# Side-chain replacements in a minibinder for a RES domain-containing protein

The target is a bacterial RES domain-containing protein: MPFRLPDDPPIVEVPLDRVLWRVHLLRYGPIWFGPGEGAAARGRFDAPGGEYGSCYFGESLGVALLEALVRGRKRPLISRAELEERGGSAFGVAAPLRMLQLEGAGLPSFGISAHEVMGNDYAGCQDLARRVHARFPEVDGIQYRSRWDSGSLCWAVFDRAESRIGGLVRTHRMDDASVVVPALRPYRHVSVI

Starting minibinder: DDDDDFDDDYEKGQQLYQLLKKLFYLRKHGIISKDQFQDIFIDLAEAFDIDAEDLVDTYGESYFDKYGLEDTKKELRKEIKKR

Modelled complex:
Amino acid sequence: MPFRLPDDPPIVEVPLDRVLWRVHLLRYGPIWFGPGEGAAARGRFDAPGGEYGSCYFGESLGVALLEALVRGRKRPLISRAELEERGGSAFGVAAPLRMLQLEGAGLPSFGISAHEVMGNDYAGCQDLARRVHARFPEVDGIQYRSRWDSGSLCWAVFDRAESRIGGLVRTHRMDDASVVVPALRPYRHVSVI
Amino acid sequence: DDDDDFDDDYEKGQQLYQLLKKLFYLRKHGIISKDQFQDIFIDLAEAFDIDAEDLVDTYGESYFDKYGLEDTKKELRKEIKKR
């Protein structure tokens, strides 16, 4: 059954002093609103019919690594083969992002539990994001929690809000242990092979 | 202490990574056969207590697919399931 979408959904702002982290392939630019025209929806909040692009961020490099590389894996592991091809990029916020609160206190408004948002079946999340995008043009994306670290925030930002994402602050190579080890150390059971 | 345990495990994974790089080099250049590659790959996974299928999956795009070893990857998955 589709998630409930109230007329006045819970909206929170991502403020100007926030840092948005994204793990991405080095061979492409760090910001990409996918999955691209004609491609199947792959992300949790991607448009099911390709109506718009989405770009995903975590509140820390560590959580961005988990979301990008561990995803729905049976075991929490990341390979150096994957890290060799990837950067971790930090971005500022150029204007407050107006985000649907699909976590914490916002969940009752949609008639759902955290379990329904965090699952491996994305159909409900993708349908909700599509309806939010169509119905509320002022909404910039979805705020949610990491499946692997429910204490950490994640953001799916709609392509129409690209100008509200700030400039690139820095990019780190993910094969640089001096960056990756501190980022993952809080997640002691994540193996890097 | 707790941070040392993660750092030690990270370094152990580095050893596996270095051995896998050499294994892929040998296969890519035809120095070892497909069967030799499969045996050694599975042995390395076992030696480092890593599920062999997980190891195939996490090295797939970067090493198997990129270096034209897609058939080797498919056959290795079949061999892992037999065992």

All structures and binding outcomes here are computed predictions, not measurements.

## Step 1: F6M and D51Q

What do F6M, in helix 1, and D51Q, in a loop, do?

They are predicted to diminish binding sharply. In the parent (the best design so far), F6 rests against target V181, L184, R185 and R188, while D51 only grazes target R75. Losing the ring is the likelier cause, but the variant cannot be reliably placed on the target.

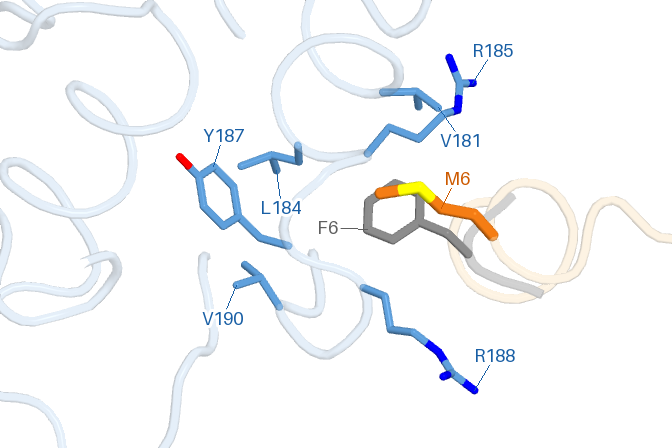
F6M beside target V181, L184, R185 and R188, with the old side chain gray, the new one orange and target residues blue. The close-ups each come from a single predicted structure, whose polar contacts are dashed; the text follows the consensus of the predictions, so the two can differ.

## Step 2: F6Q and Y59W

How does F6Q fare with Y59W, in helix 3?

The pair ranks far worse. Polar Q6 hydrogen-bonds to the target's L184 backbone but gives up most of the ring's packing. Bulkier W59 keeps target A81 but loses S79 and I193, and binder D7's salt bridge to target R185 breaks. Either replacement could be responsible.

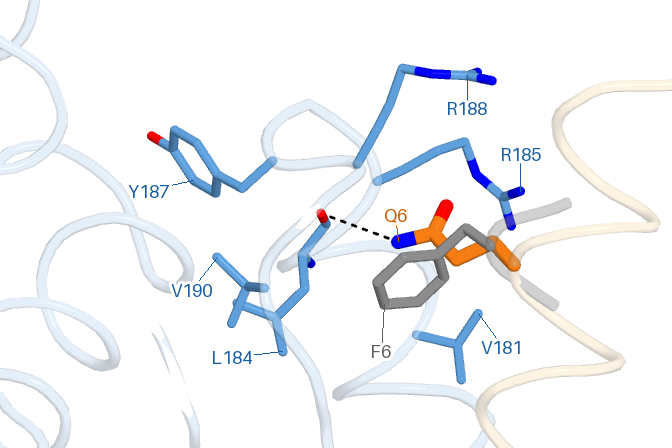
F6Q with target V181, L184, R185 and R188.

## Step 3: D9Q and Q14E

What follows from D9Q and Q14E, which move a negative charge along helix 1?

The design is predicted to bind better and becomes the parent. D9 has no lasting partner, whereas Q9 hydrogen-bonds to the target's V190 backbone. E14 turns a hydrogen bond with target R80 into a salt bridge. The charge seems better placed there, though neither replacement is tested alone.

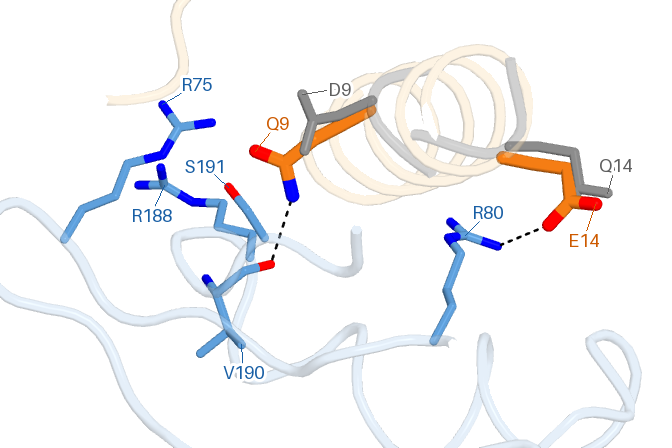
D9Q and Q14E with target R80, V190 and S191.

## Step 4: D4E, D5S and G13Y

How do the loop replacements D4E and D5S fare with G13Y, in helix 1?

They are predicted to boost binding, and all are carried forward. Binder positions 4 and 5 make no stable contact before or after. G13 offers a backbone hydrogen bond to target R80; Y13 instead covers target V192 and I193, plausibly burying more hydrophobic surface. Binder F6 also reaches target V192, and binder Q9 switches to target S191.

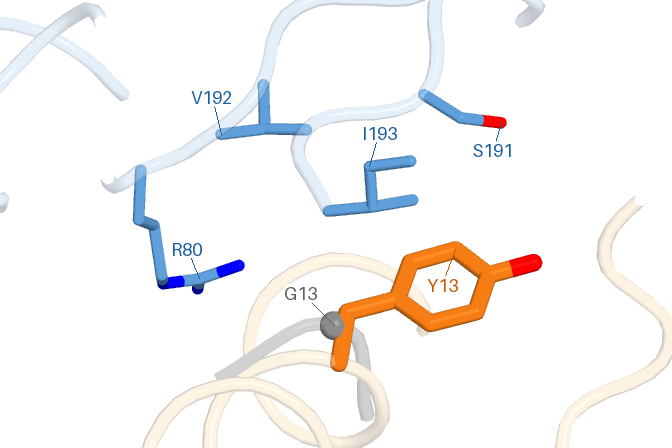
G13Y with target R80, V192 and I193.

## Step 5: I50S, D51E and S62N

What happens when the binder's loops take I50S, D51E and S62N?

Predicted binding becomes much weaker. E51 preserves the parent's salt bridge to target R75, and N62 still touches target A81 and E85, though without the E85 hydrogen bond. Small, polar S50 loses isoleucine's packing against target I193, perhaps the main cost.

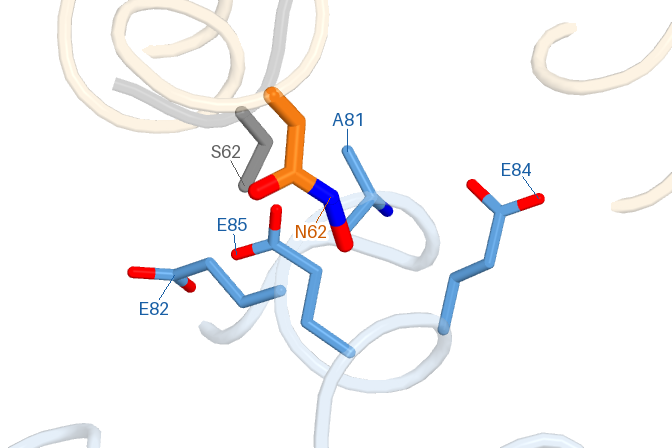
S62N with target A81 and E85.

## Step 6: Y17R, I50F and D51E

Where does a design with Y17R, I50F and D51E rank?

It ranks far worse than the parent. In helix 1, Y17 lies against target R80 and hydrogen-bonds to target E84; R17 loses that bond and brings a positive charge near R80, probably causing repulsion. F50 packs against target L77 and I193, but E51 loses target R75, so the blame may be shared.

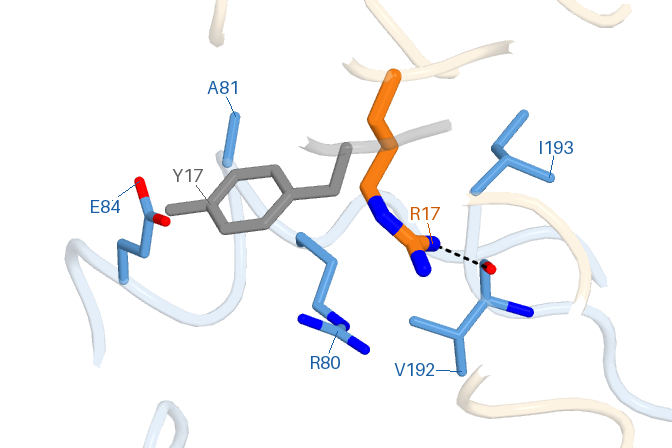
Y17R with target R80, E84, V192 and I193.

## Step 7: Y13N, S62R and K66Y

Do Y13N, S62R and K66Y help or hurt?

Together they are predicted to diminish binding. Smaller N13 keeps target I193 but loses V192. In the binder's loop, Y66 gives up lysine's salt bridge to target E85, while R62 forms one but loses serine's hydrogen bond to the target's A81 backbone. The new bridge apparently cannot offset the losses.

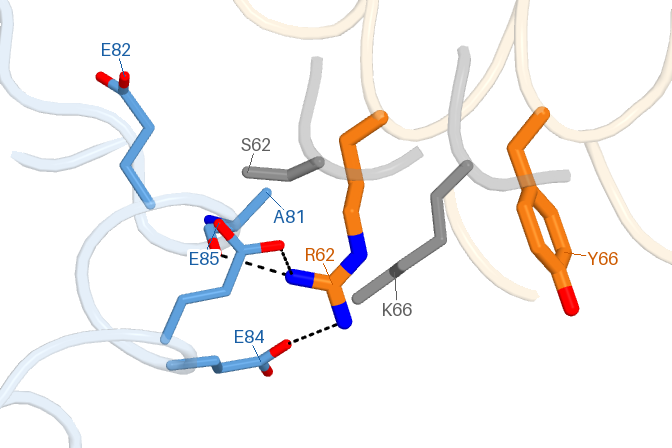
S62R and K66Y with target A81 and E85.

## Step 8: F6L, Y59R and K66R

What is the effect of F6L, Y59R and K66R?

The design ranks far worse, with no dependable model of its complex. In the parent, F6 and Y59 cover largely nonpolar target surface, and K66 pairs with target E85. Since R66 retains that charge, the lost rings are the likelier explanation.

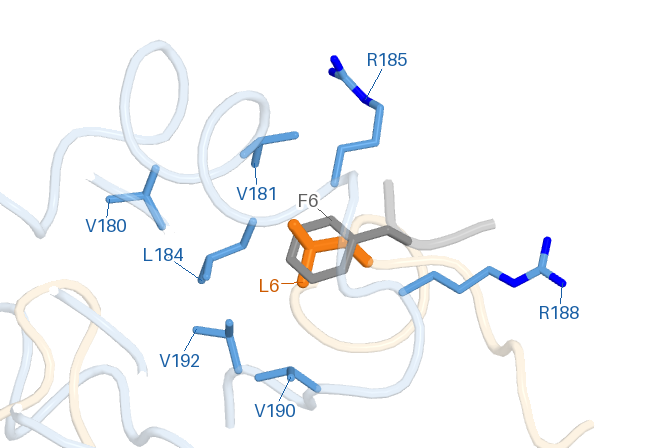
F6L, overlaid on the parent's pose, with target V181, L184 and V192.

## Step 9: F6M, Y10F and T58S

How does a variant with F6M, Y10F and T58S compare?

It is predicted to bind more weakly. M6 keeps most of the ring's partners but loses target R185. In helix 1, F10 retains tyrosine's packing but lacks its backbone hydrogen bond with target R80. In helix 3, S58 preserves the backbone bond with target S79. Flexible methionine may fill its site less well than phenylalanine.

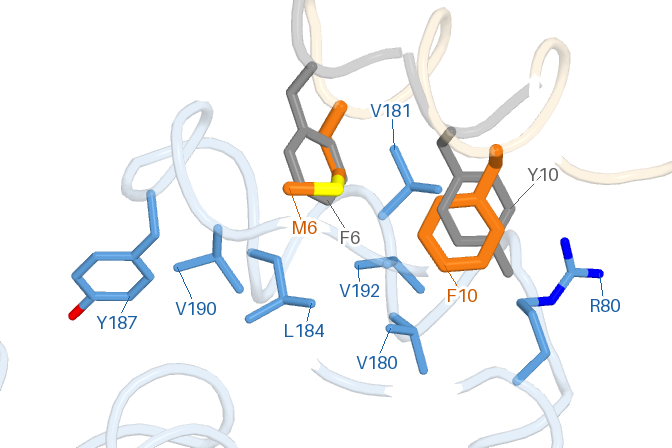
F6M and Y10F with target R80, V181, L184 and V192.

## Step 10: A47I and I50V

What comes of A47I, in helix 2, with I50V?

The ranking is essentially unchanged, and the parent stays. Binder position 47 has no stable target contact either way, and V50 meets target I193 as isoleucine does. A smaller hydrophobic side chain seems sufficient there.

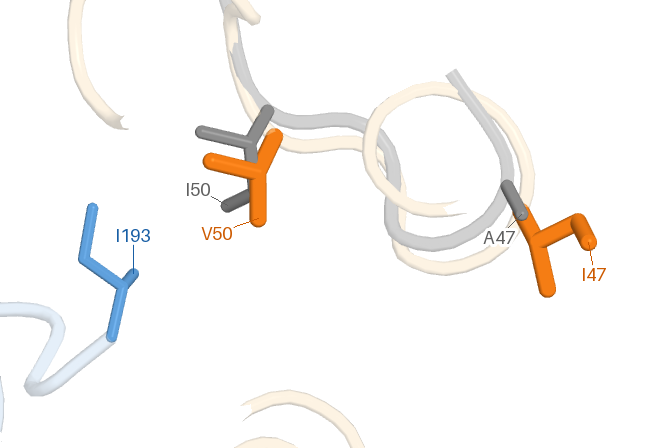
I50V and A47I with target I193.

## Step 11: D7E, Q9P and Y59F

How does the design respond to D7E, Q9P and Y59F?

It is predicted to bind far worse. E7 loses the salt bridge to target R185, and F59, lacking a hydroxyl, loses the hydrogen bond to the target's I193 backbone. P9 trades target S191 for V181, L184 and V192. Proline may distort helix 1, whose other contacts also shift.

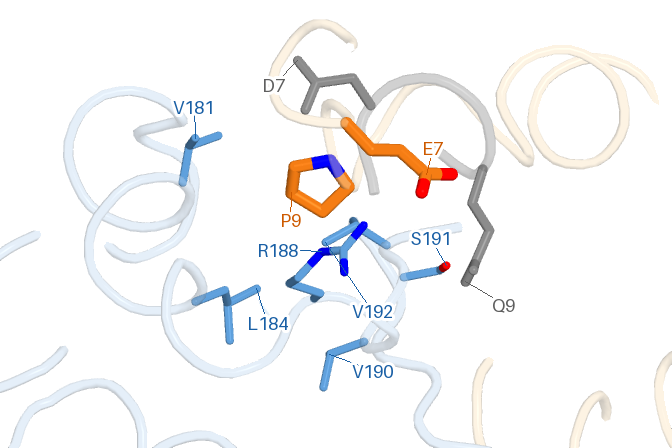
Q9P and D7E with target V181, L184, R188 and V192, the parent overlaid on the new pose.

## Step 12: E14Q, I50E and S62F

What do E14Q, I50E and S62F do together?

They are predicted to diminish binding greatly, and the variant's placement is uncertain. The parent's contacts suggest why: Q14 cannot form a salt bridge with target R80, E50 puts charge beside hydrophobic target I193, and F62 lacks serine's hydroxyl for bonding to target A81 and E85.

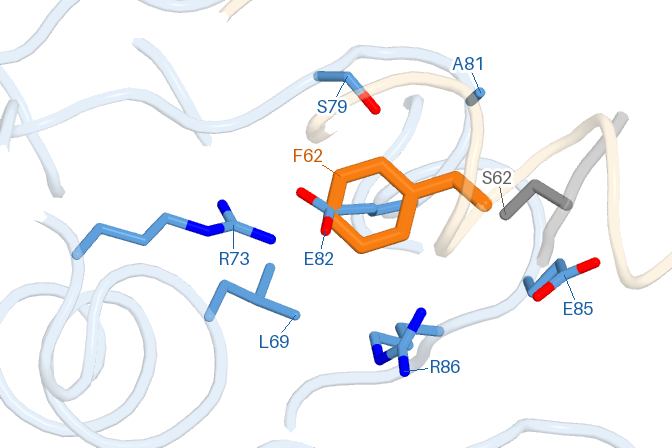
S62F, overlaid on the parent's pose, with target A81, E82 and E85.

## Step 13: Y17W and D54Q

How does Y17W fare with D54Q, in helix 3?

The pair ranks worse. W17 still lies against target R80 and E84 but drops the hydrogen bond to E84. Neutral Q54 exchanges a salt bridge with target R75 for a hydrogen bond to its backbone. Either polar loss may outweigh the added packing on target A81 and R73.

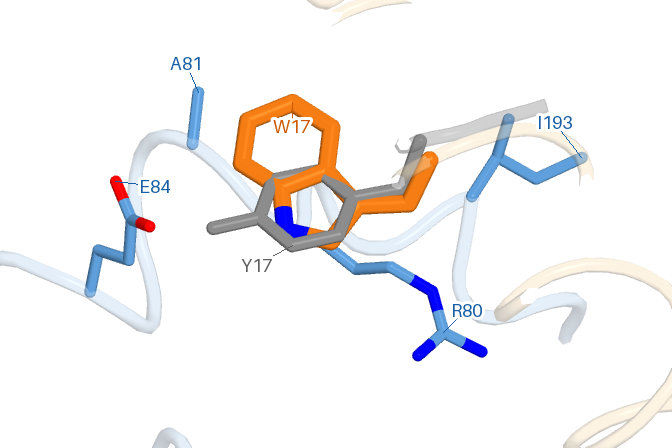
Y17W with target R80, A81 and E84.

## Step 14: Y10F, Y17G and T58S

What results from combining Y10F, Y17G and T58S?

The design is predicted to bind more weakly. F10 and S58 keep their predecessors' contacts, whereas G17, with no side chain, loses target R80 and E84. Binder E14 also loses its bridge to target R80, although binder K21 gains one to target E84. Glycine, which also tends to loosen helices, is the leading suspect.

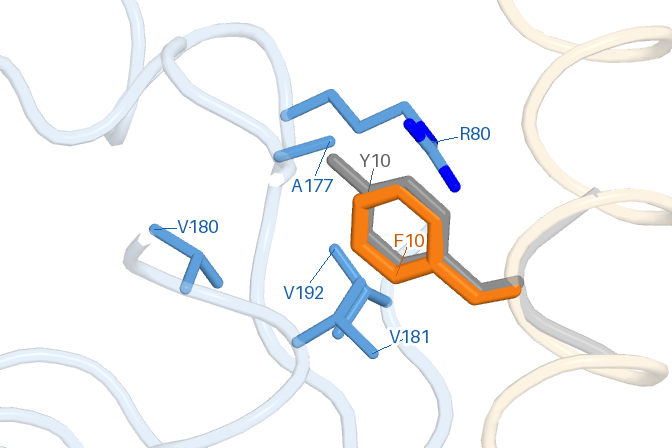
Y10F with target R80, A177, V181 and V192.

## Step 15: D7L, D51P and K66R

Where do D7L, D51P and K66R leave the design?

It ranks far worse. L7 and P51 cannot make the aspartates' salt bridges to target R185 and R75, respectively. R66 pairs with target E84 as well as E85, but that apparently does not compensate for removing the acids.

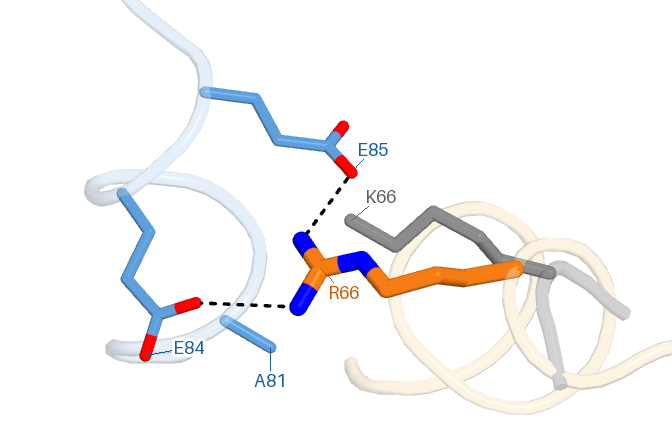
K66R with target E84 and E85.

## Step 16: F6Y, L16F and D54I

What happens with F6Y, L16F and D54I?

Predicted binding falls steeply. Y6 gains a hydrogen bond to the target's V190 backbone but loses target V192. In helix 1, F16 only brushes target I193, as leucine does. I54 touches target R75 and L77 without aspartate's salt bridge. The lost charge or the added hydroxyl could explain the fall.

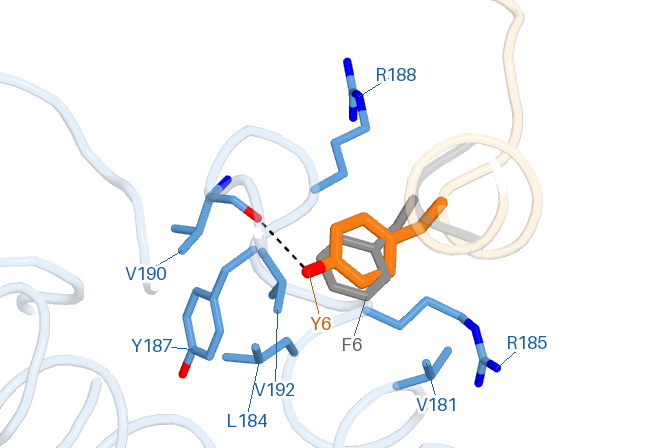
F6Y with target V181, L184, V190 and V192.

## What this target wants from a binder

The best-ranked design comes from step 4 and carries D4E, D5S, D9Q, G13Y and Q14E: DDDESFDDQYEKYEQLYQLLKKLFYLRKHGIISKDQFQDIFIDLAEAFDIDAEDLVDTYGESYFDKYGLEDTKKELRKEIKKR

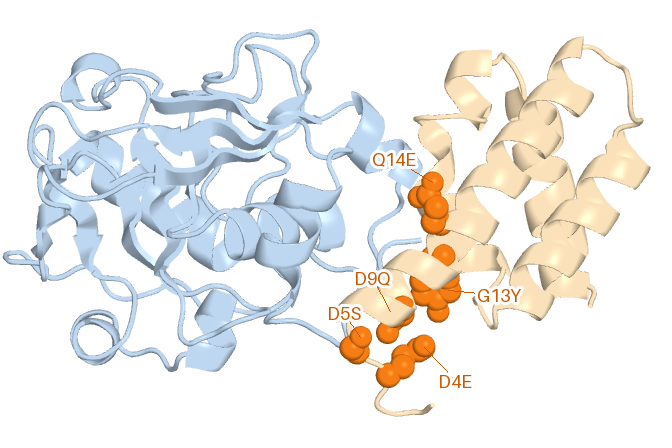
The final complex, with the target pale blue, the binder pale orange and side chains that differ from the start as orange spheres.

The predictions favor an aromatic face on binder helix 1: F6 and Y10 against target V181 and V192, Y13 over target V192 and I193, and Y17 beside target R80 and E84. Binder Y59 and an isoleucine or valine at position 50 add to the cover on target I193.

Around this core they favor complementary charges: binder D7 with target R185, binder E14 with target R80, binder D51 and D54 with target R75, and a basic residue at binder position 66 with target E85. Binder Q9 and S62 supply hydrogen bonds.

Because replacements come in groups, each position's role is an inference. Still, the predictions argue against replacing the binder's F6, Y17 or Y59, making position 50 polar, neutralizing the acids that face target arginines, putting proline or glycine in helix 1, or placing a positive charge beside target R80.